# A nanobody against ribonuclease VapC, mutation by mutation

The target was ribonuclease VapC from Bacteroidota, possibly a single domain of it: MICLDTSVFIDYFRKKNKERTLLFQLADQRKTFLTTSITKFEVLRGATKAQQFFWETIFGRIEVLPFDDESANIAADIFQKLKSQNKLIGIPDLLIASVAIQHQLPLATLNTREFEKVNDLKLYSN

The starting binder was a nanobody, numbered sequentially along its chain: QVQLVESGGGLVQAGGSLRLSCAASGSTSNILIMGWYRQAPGKQRELVAAIGITRGTLYADSVKGRFTLSRDNAKNTVYLQMNSLKPEDTAVYYCNVISFLEYWGQGTQVTVSS

A model of the two together, with the target as the first chain:
């Protein structure tokens, strides 16, 4: 089980050669993957009507993990640790990391520089 | 791989009807979306209608109420019933299938004359 962040979906959507995307490579290798409600929000908030139809069809096919009360506790802990280290990351990435940690899932991302600052987060290496 | 076979285009008078079909074959178990796009000369390709495996049907505003998209899941085939056709509907119509790859048909010409 691999958790996908927003960058993986955006990369897939924007590249003309879908075979070069991380999403395609994971699917071609028959990996099982899911995402977070934060990623779903980030993808949908900027989508046109046709793009929204596409994404919601995809999200009906794969599991979308919620940001819940336990995620919030984990996110707060991550925030305090990164703040004390002067290594704060963007809030959406922080929330995504908290859900992945909560479920003990490796995160696949194209934004490794930001996420590698989160010590408790395992990054998926392809 | 997915192969697409389109049929049903042609010449029709304004107010008339046409029915397009698109059959998908090959590796069809992961198809998520099937639908139709169109492209008029000098314009960008635009969505006409799409049907998703986990959602219903989406129509472009310009065709809503006149066009009906339906799907035969057993045959992996979609049909576009086009009624009350207008000259503005003249375009090449392309079948579009999305799995983890995006597939396009060869296109079929629809010409609506006055």
């Amino acid at each position: 089980m691999i958790c996908l962040d927003t960058s993986v979906f955006i990369d897939y959507f924007r590249k003309k050669n879908k075979e070069r995307t991380l999403l395609f490579q994971l699917a071609d290798q028959r990996k099982t993957f899911l995402t977070t409600s934060i990623t779903k929000f980030e993808v949908l908030r900027g989508a046109t009507k046709a793009q929204q139809f596409f994404w919601e069809t995809i999200f009906g096919r794969i599991e979308v993990l919620p940001f819940d009360d336990e995620s919030a506790n984990i996110a707060a802990d991550i925030f305090q640790k990164l703040k004390s280290q002067n290594k704060l990351i963007g809030i959406p990435d922080l929330l995504i990391a908290s859900v992945a940690i909560q479920h003990q899932l490796p995160l696949a991302t194209l934004n490794t520089r930001e996420f590698e600052k989160v010590n408790d987060l395992k990054l998926y290496s392809n | 791989q997915v192969q697409l076979v389109e049929s049903g285009g042609g010449l029709v008078q304004a107010g008339g009807s046409l029915r397009l079909s698109c059959a998908a074959s090959g590796s069809t178990s992961n198809i998520l979306i099937m639908g139709w796009y169109r492209q008029a000369p000098g314009k960008q390709r635009e969505l006409v209608a799409a049907i998703g495996i986990t959602r219903g049907t989406l129509y472009a505003d310009s065709v809503k109420g006149r066009f009906t998209l339906s799907r035969d899941n057993a045959k992996n085939t979609v049909y576009l019933q086009m009624n009350s056709l207008k000259p503005e509907d003249t375009a090449v119509y392309y079948c579009n299938v999305i799995s983890f790859l995006e597939y396009w048909g060869q296109g079929t010409q629809v010409t609506v004359s006055s």

Every structure and binding outcome here was computed, and nothing was measured at the bench.

## 1. I53→K

The binder with I53→K was predicted to underperform its parent, the best design up to that point. In CDR2, I53 had only grazed target T57 and R61, and the lysine variant could not be placed reliably on the target. A positive charge so near R61 may have been unwelcome.

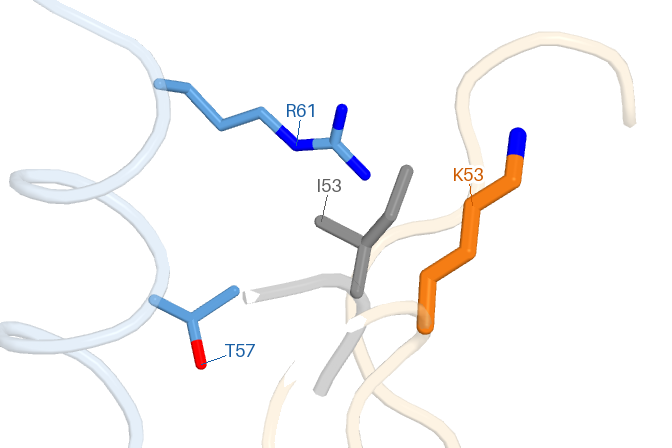
Binder I53→K beside target T57 and R61, with the old side chain in gray, the new one in orange and target residues in blue. Only one of the repeated predictions is pictured each time, with dashes for its possible hydrogen bonds; the discussion ignores those that don't recur across predictions.

## 2. S99→Q

Next came S99→Q in CDR3, with a prediction of reduced binding. The serine had made only glancing contact with target Y12, and the variant gave no trustworthy model of the complex. The longer side chain might have disturbed the loop where binder F100 hydrogen-bonded to Y12 through its backbone, but the contacts did not establish a cause.

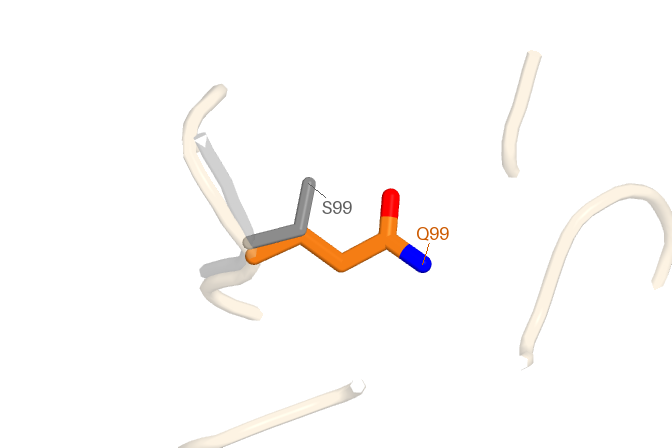
Binder S99→Q, with no target residue close enough to be drawn.

## 3. G56→R

With G56→R, the binder was predicted to grip the target less well. This CDR2 glycine lay at the fringe of target F53, and with arginine there the binding mode became uncertain. Glycine permits backbone angles that other residues resist, so the loop may have needed it to turn.

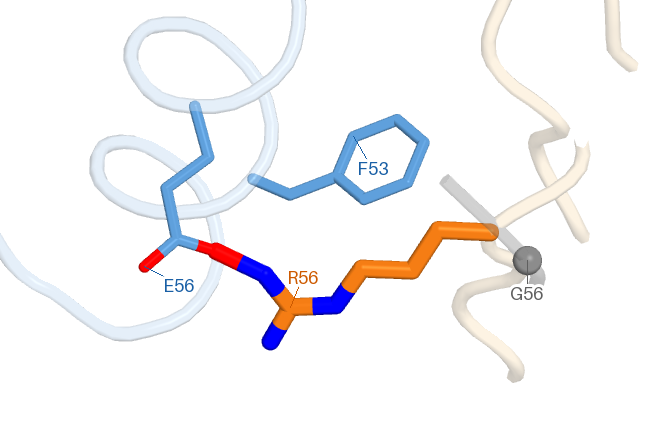
Binder G56→R near target F53 and E56.

## 4. R55→K/L58→D

With R55→K/L58→D, the modelled association seemed to deteriorate. In the parent's CDR2, R55 lay against target F53, E56 and T57, while L58 covered K49, A50 and F53. The variant had no dependable pose. Replacing a leucine with a carboxylate beside an aromatic ring was plausibly costly, even with K49 nearby, but the effects of the two mutations could not be separated.

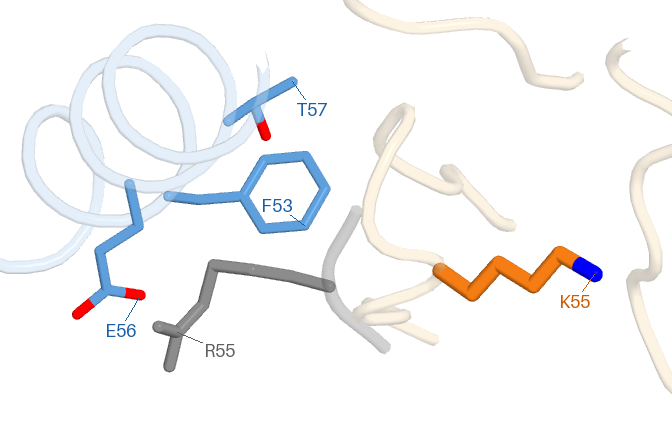
The binder's R55→K mutation with target F53, E56 and T57.

## 5. G52→S/R55→Y

For the G52→S/R55→Y variant, predicted affinity rose sharply, and it became the parent. G52 had scarcely reached target F53 and T57, whereas serine rested against both and hydrogen-bonded to T57. Tyrosine at binder position 55 kept the arginine's contacts with F53 and E56 but gave up T57. Over in CDR3, F100 picked up target L23 and I58.

A small hydroxyl seemed well suited to the space beside the target threonine, and an aromatic ring was a reasonable neighbour for F53. This variant alone could not apportion the credit.

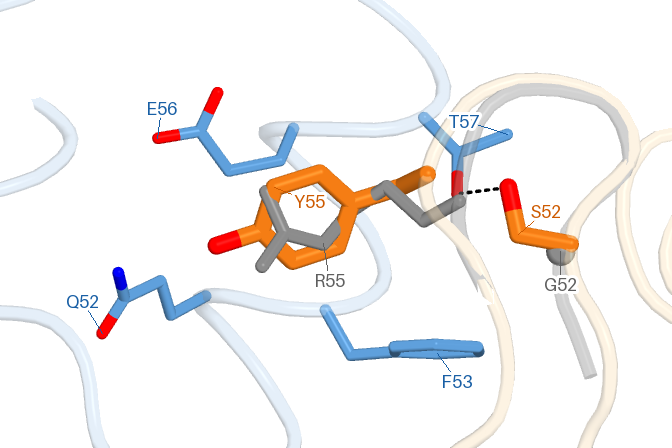
Binder G52→S/R55→Y with target Q52, F53, E56 and T57.

## 6. T54→N

The binder with T54→N was predicted to outbind the parent, and the mutation was carried forward. The CDR2 threonine had hydrogen-bonded to the backbone of target T57 and leaned on G60. Asparagine preserved that bond and now lay against T57 itself, while binder F100 traded contact with target I58 for F24. The amide, reaching slightly farther than a threonine hydroxyl, may have met the target backbone with better geometry.

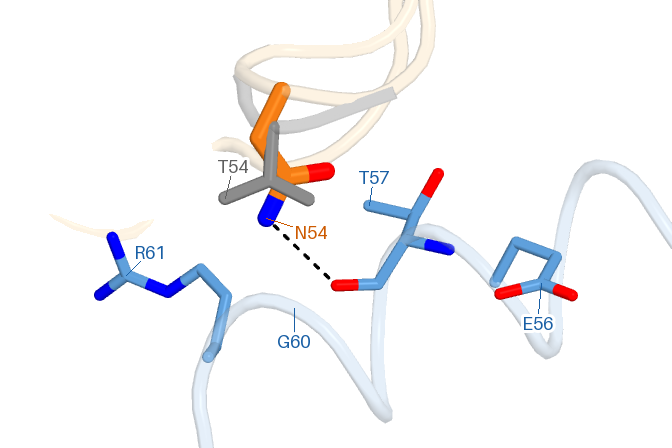
Binder T54→N with target E56, T57, G60 and R61.

## 7. S52→A

For S52→A, the prediction was a large reduction in binding. Alanine still sat against target F53 and T57, but without a hydroxyl it could not hydrogen-bond to T57. Binder N54 also lost both its bond to the T57 backbone and its packing against that residue. The serine hydroxyl therefore appeared to do two jobs, engaging the target directly and holding the loop so that N54 could do the same.

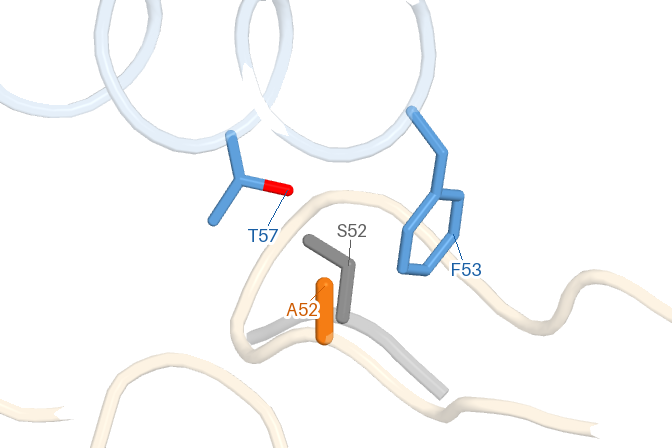
Binder S52→A against target F53 and T57.

## 8. I53→V

With I53→V, the binder was predicted to grip the target about as well as before, and the parent was kept. Isoleucine had rested on target R61, while the shorter valine only brushed R61 and T57. That packing apparently contributed little. Unlike the earlier lysine, valine preserved an uncharged, β-branched side chain, which may have mattered more.

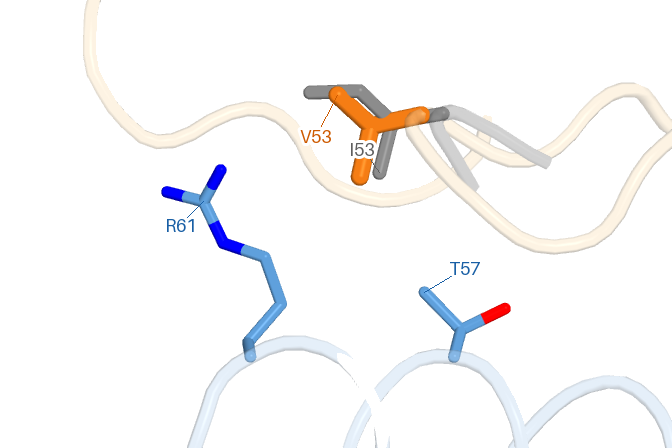
Binder I53→V beside target T57 and R61.

## 9. G56→N

With G56→N, the computed association seemed to weaken. Asparagine, like glycine, hardly touched target F53, and the damage appeared elsewhere in CDR2. Binder S52 lost its hydrogen bond to target T57, and N54 lost its backbone bond and packing there. Together with the arginine result, this suggested that the glycine allowed a loop shape that presented both polar side chains to T57.

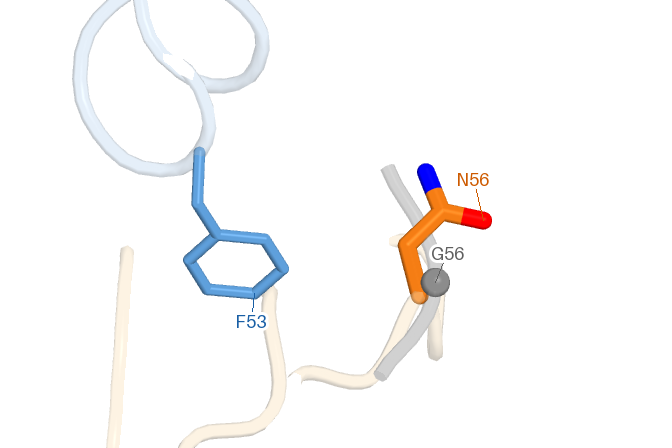
Binder G56→N near target F53.

## 10. I51→M/N54→H

For the I51→M/N54→H variant, predicted affinity fell steeply. In the parent's CDR2, I51 was only marginally in contact with target F53, whereas N54 lay against T57 and bonded to its backbone. No convincing complex emerged for the variant. A histidine ring may have been too bulky to stand in for the amide, or methionine may have unsettled the base of the loop. Neither mutation was tested alone.

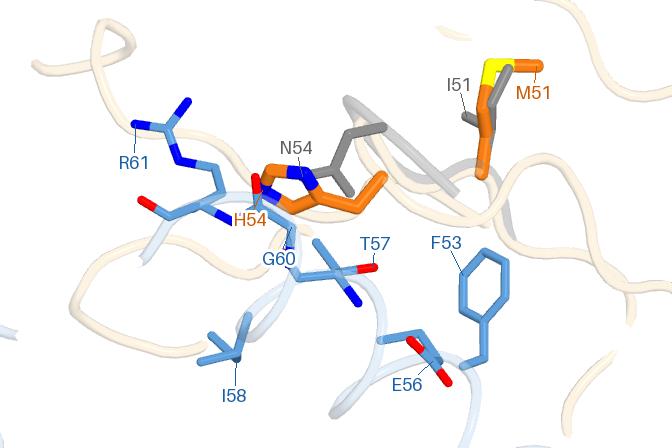
Binder I51→M/N54→H, with the variant laid onto the parent's pose, beside target F53, E56, T57, I58, G60 and R61.

## 11. I53→V/Y55→V

The binder with I53→V/Y55→V was predicted to roughly match the parent, which stayed in place. V53 lay against target R61 as the isoleucine had, and V55 retained the tyrosine's contacts with F53 and E56. Since I53→V had been neutral alone, binder position 55 appeared not to need an aromatic ring. A modest nonpolar surface seemed enough.

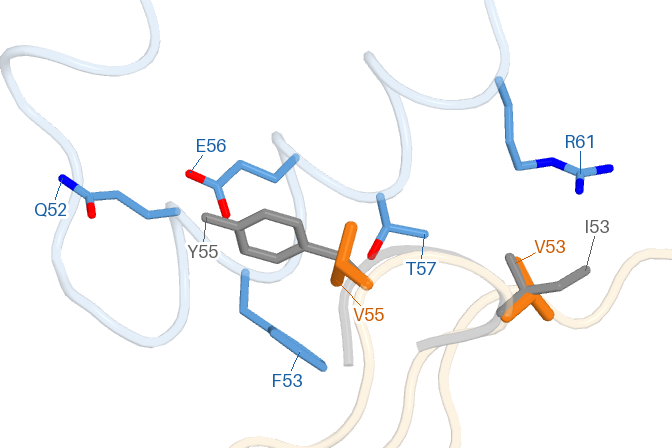
Binder I53→V/Y55→V with target Q52, F53, E56, T57 and R61.

## 12. S52→Q

S52→Q drew a prediction of greatly reduced binding. Serine had fitted against target F53 and T57 while hydrogen-bonding to the latter, and the glutamine variant could not be positioned with any certainty. Glutamine can form hydrogen bonds too, but was probably too long for this space. With alanine also disfavored, the site seemed to require a side chain both small and polar.

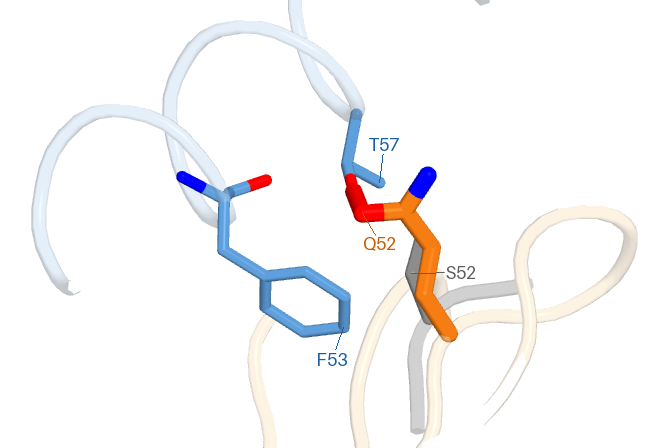
Binder S52→Q against target F53 and T57.

## 13. N54→D

With N54→D, the binder was predicted to grip the target less well. Aspartate formed a salt bridge with target R61 but gave up the asparagine's packing on T57 and its bond to that residue's backbone. The two side chains are nearly the same shape, yet a carboxylate cannot donate a hydrogen bond to a backbone carbonyl. The new ion pair apparently did not make up for the loss.

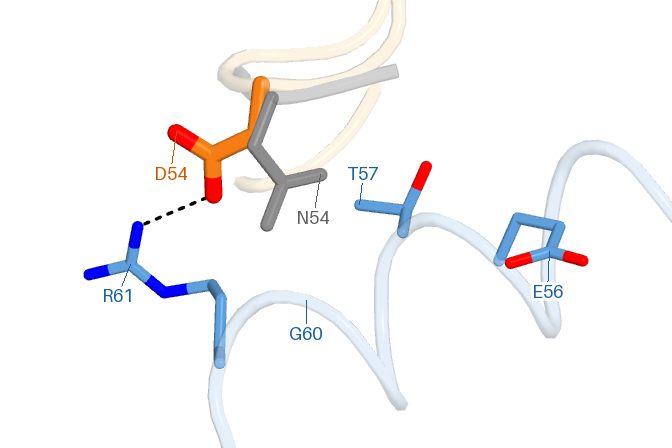
Binder N54→D with target E56, T57, G60 and R61.

## 14. L32→Y

With L32→Y, the modelled association seemed to deteriorate badly. This CDR1 leucine had lain against target R61, and the tyrosine variant yielded no reliable binding mode. Tyrosine often stacks well with arginine, so the likelier difficulty was finding room for the larger, rigid ring.

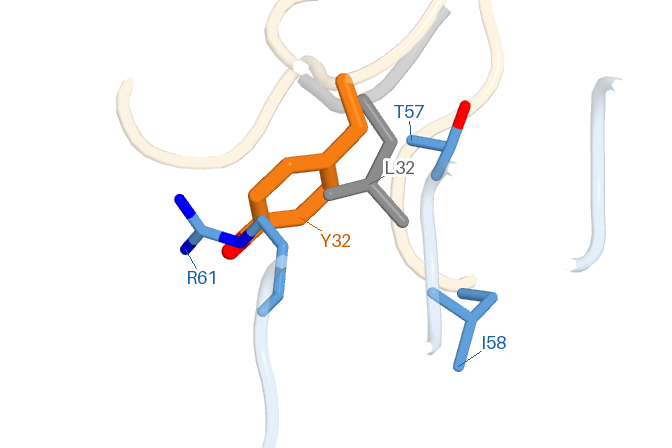
Binder L32→Y, with the variant laid onto the parent's pose, near target T57, I58 and R61.

## 15. F100→L

For the F100→L variant, predicted affinity rose, and it became the new parent. In CDR3, phenylalanine had contacted target F24 and A27 while its backbone hydrogen-bonded to Y12. Leucine kept the bond and the F24 contact but no longer reached A27. The contacts alone did not explain the gain, although a smaller, more flexible hydrophobic side chain may have settled against F24 with less strain.

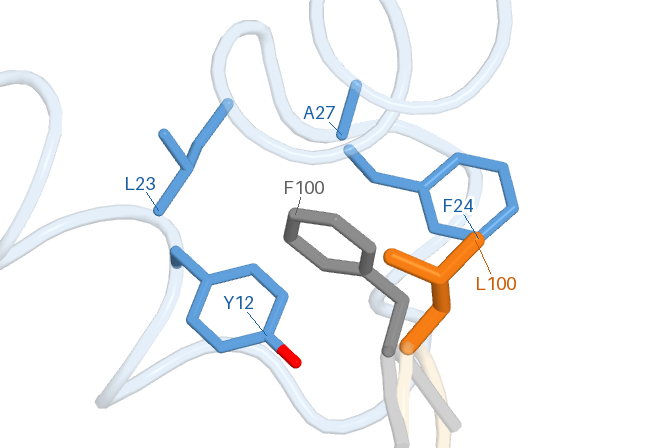
Binder F100→L with target Y12, L23, F24 and A27.

## 16. N54→F

The binder with N54→F was predicted to underperform the parent by a wide margin. Asparagine in this parent lay against target T57 and G60 and bonded to the T57 backbone. Phenylalanine covered both residues and reached R61 as well, but could not make the hydrogen bond. As with aspartate, a new contact with R61 seemed a poor exchange for that bond.

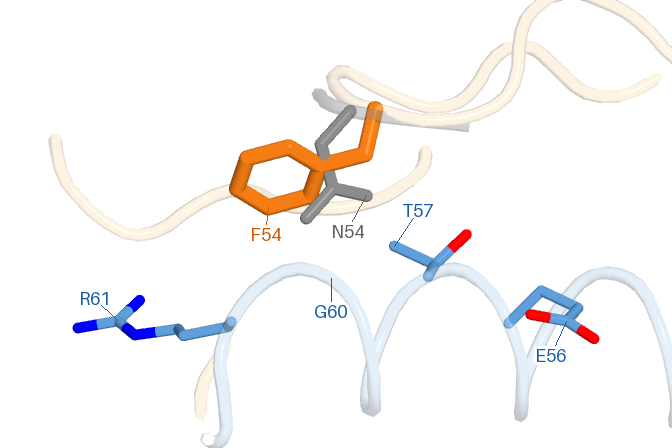
Binder N54→F with target E56, T57, G60 and R61.

## 17. N54→R

For N54→R, the prediction was much weaker binding. Arginine lost the asparagine's hold on target T57 and G60, merely skimming E56, and the binder shifted its pose. Binder S52 now hydrogen-bonded to target E56, Y55 met target Q52, and the backbone of the binder's own T57 bonded to target K49. Meanwhile, CDR1 pulled away, with L32 leaving target R61 and I33 leaving target F54 and T57. Arginine can donate hydrogen bonds, but was presumably too long to do so from the asparagine's position.

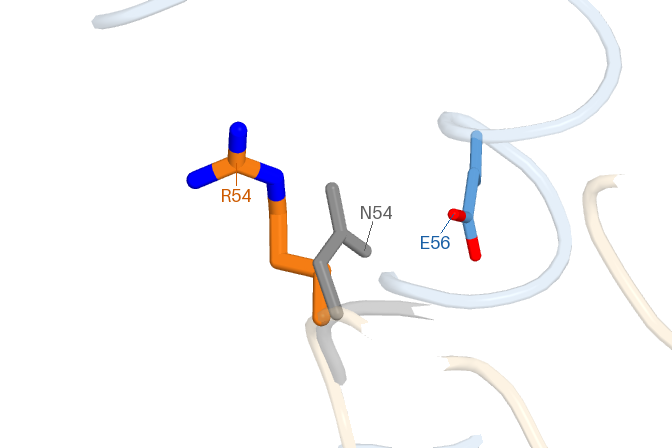
Binder N54→R near target E56, with the parent laid onto the new pose.

## The best design

The best design overall was variant 15, carrying G52→S/T54→N/R55→Y/F100→L. It was predicted to bind far better than the starting nanobody, and its interface was modelled with confidence.

Its sequence was: QVQLVESGGGLVQAGGSLRLSCAASGSTSNILIMGWYRQAPGKQRELVAAISINYGTLYADSVKGRFTLSRDNAKNTVYLQMNSLKPEDTAVYYCNVISLLEYWGQGTQVTVSS

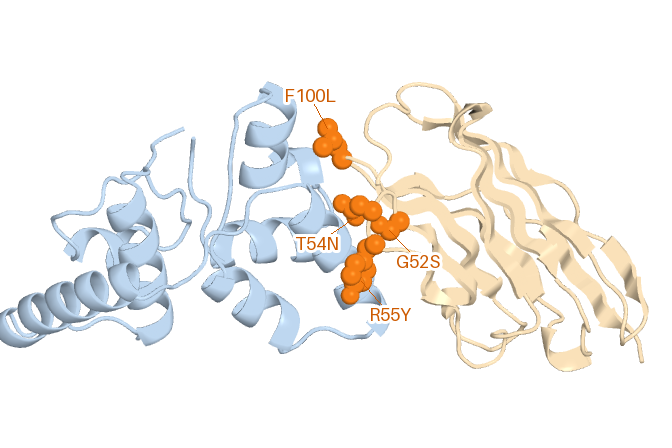
The whole final complex, with the target in pale blue, the binder in pale orange and the side chains that differ from the start as orange spheres.

## What this target wants from a binder

The predictions favored short, neutral hydrogen-bonding side chains facing target T57, on a helical surface. Serine was preferred at binder position 52 and asparagine at 54, with glycine at 56 apparently keeping both in register.

Around them, the favored surface was largely nonpolar. Binder I33, A50, Y55 and L58 surrounded target F53, I33 and I98 met target F54, and L32 and I53 lay against R61. Valine was tolerated at binder positions 53 and 55. In CDR3, leucine was preferred to phenylalanine at position 100, touching target F24 and bonding through its backbone to Y12, while L101 covered target K18, E19 and F24.

The predictions argued against removing the hydroxyl or lengthening the side chain at binder position 52, placing bulk or charge at 54, and replacing G56. Lysine at 53, tyrosine at 32 and glutamine at 99 were also disfavored. No variant that introduced a charged residue improved predicted binding, even when it formed a salt bridge.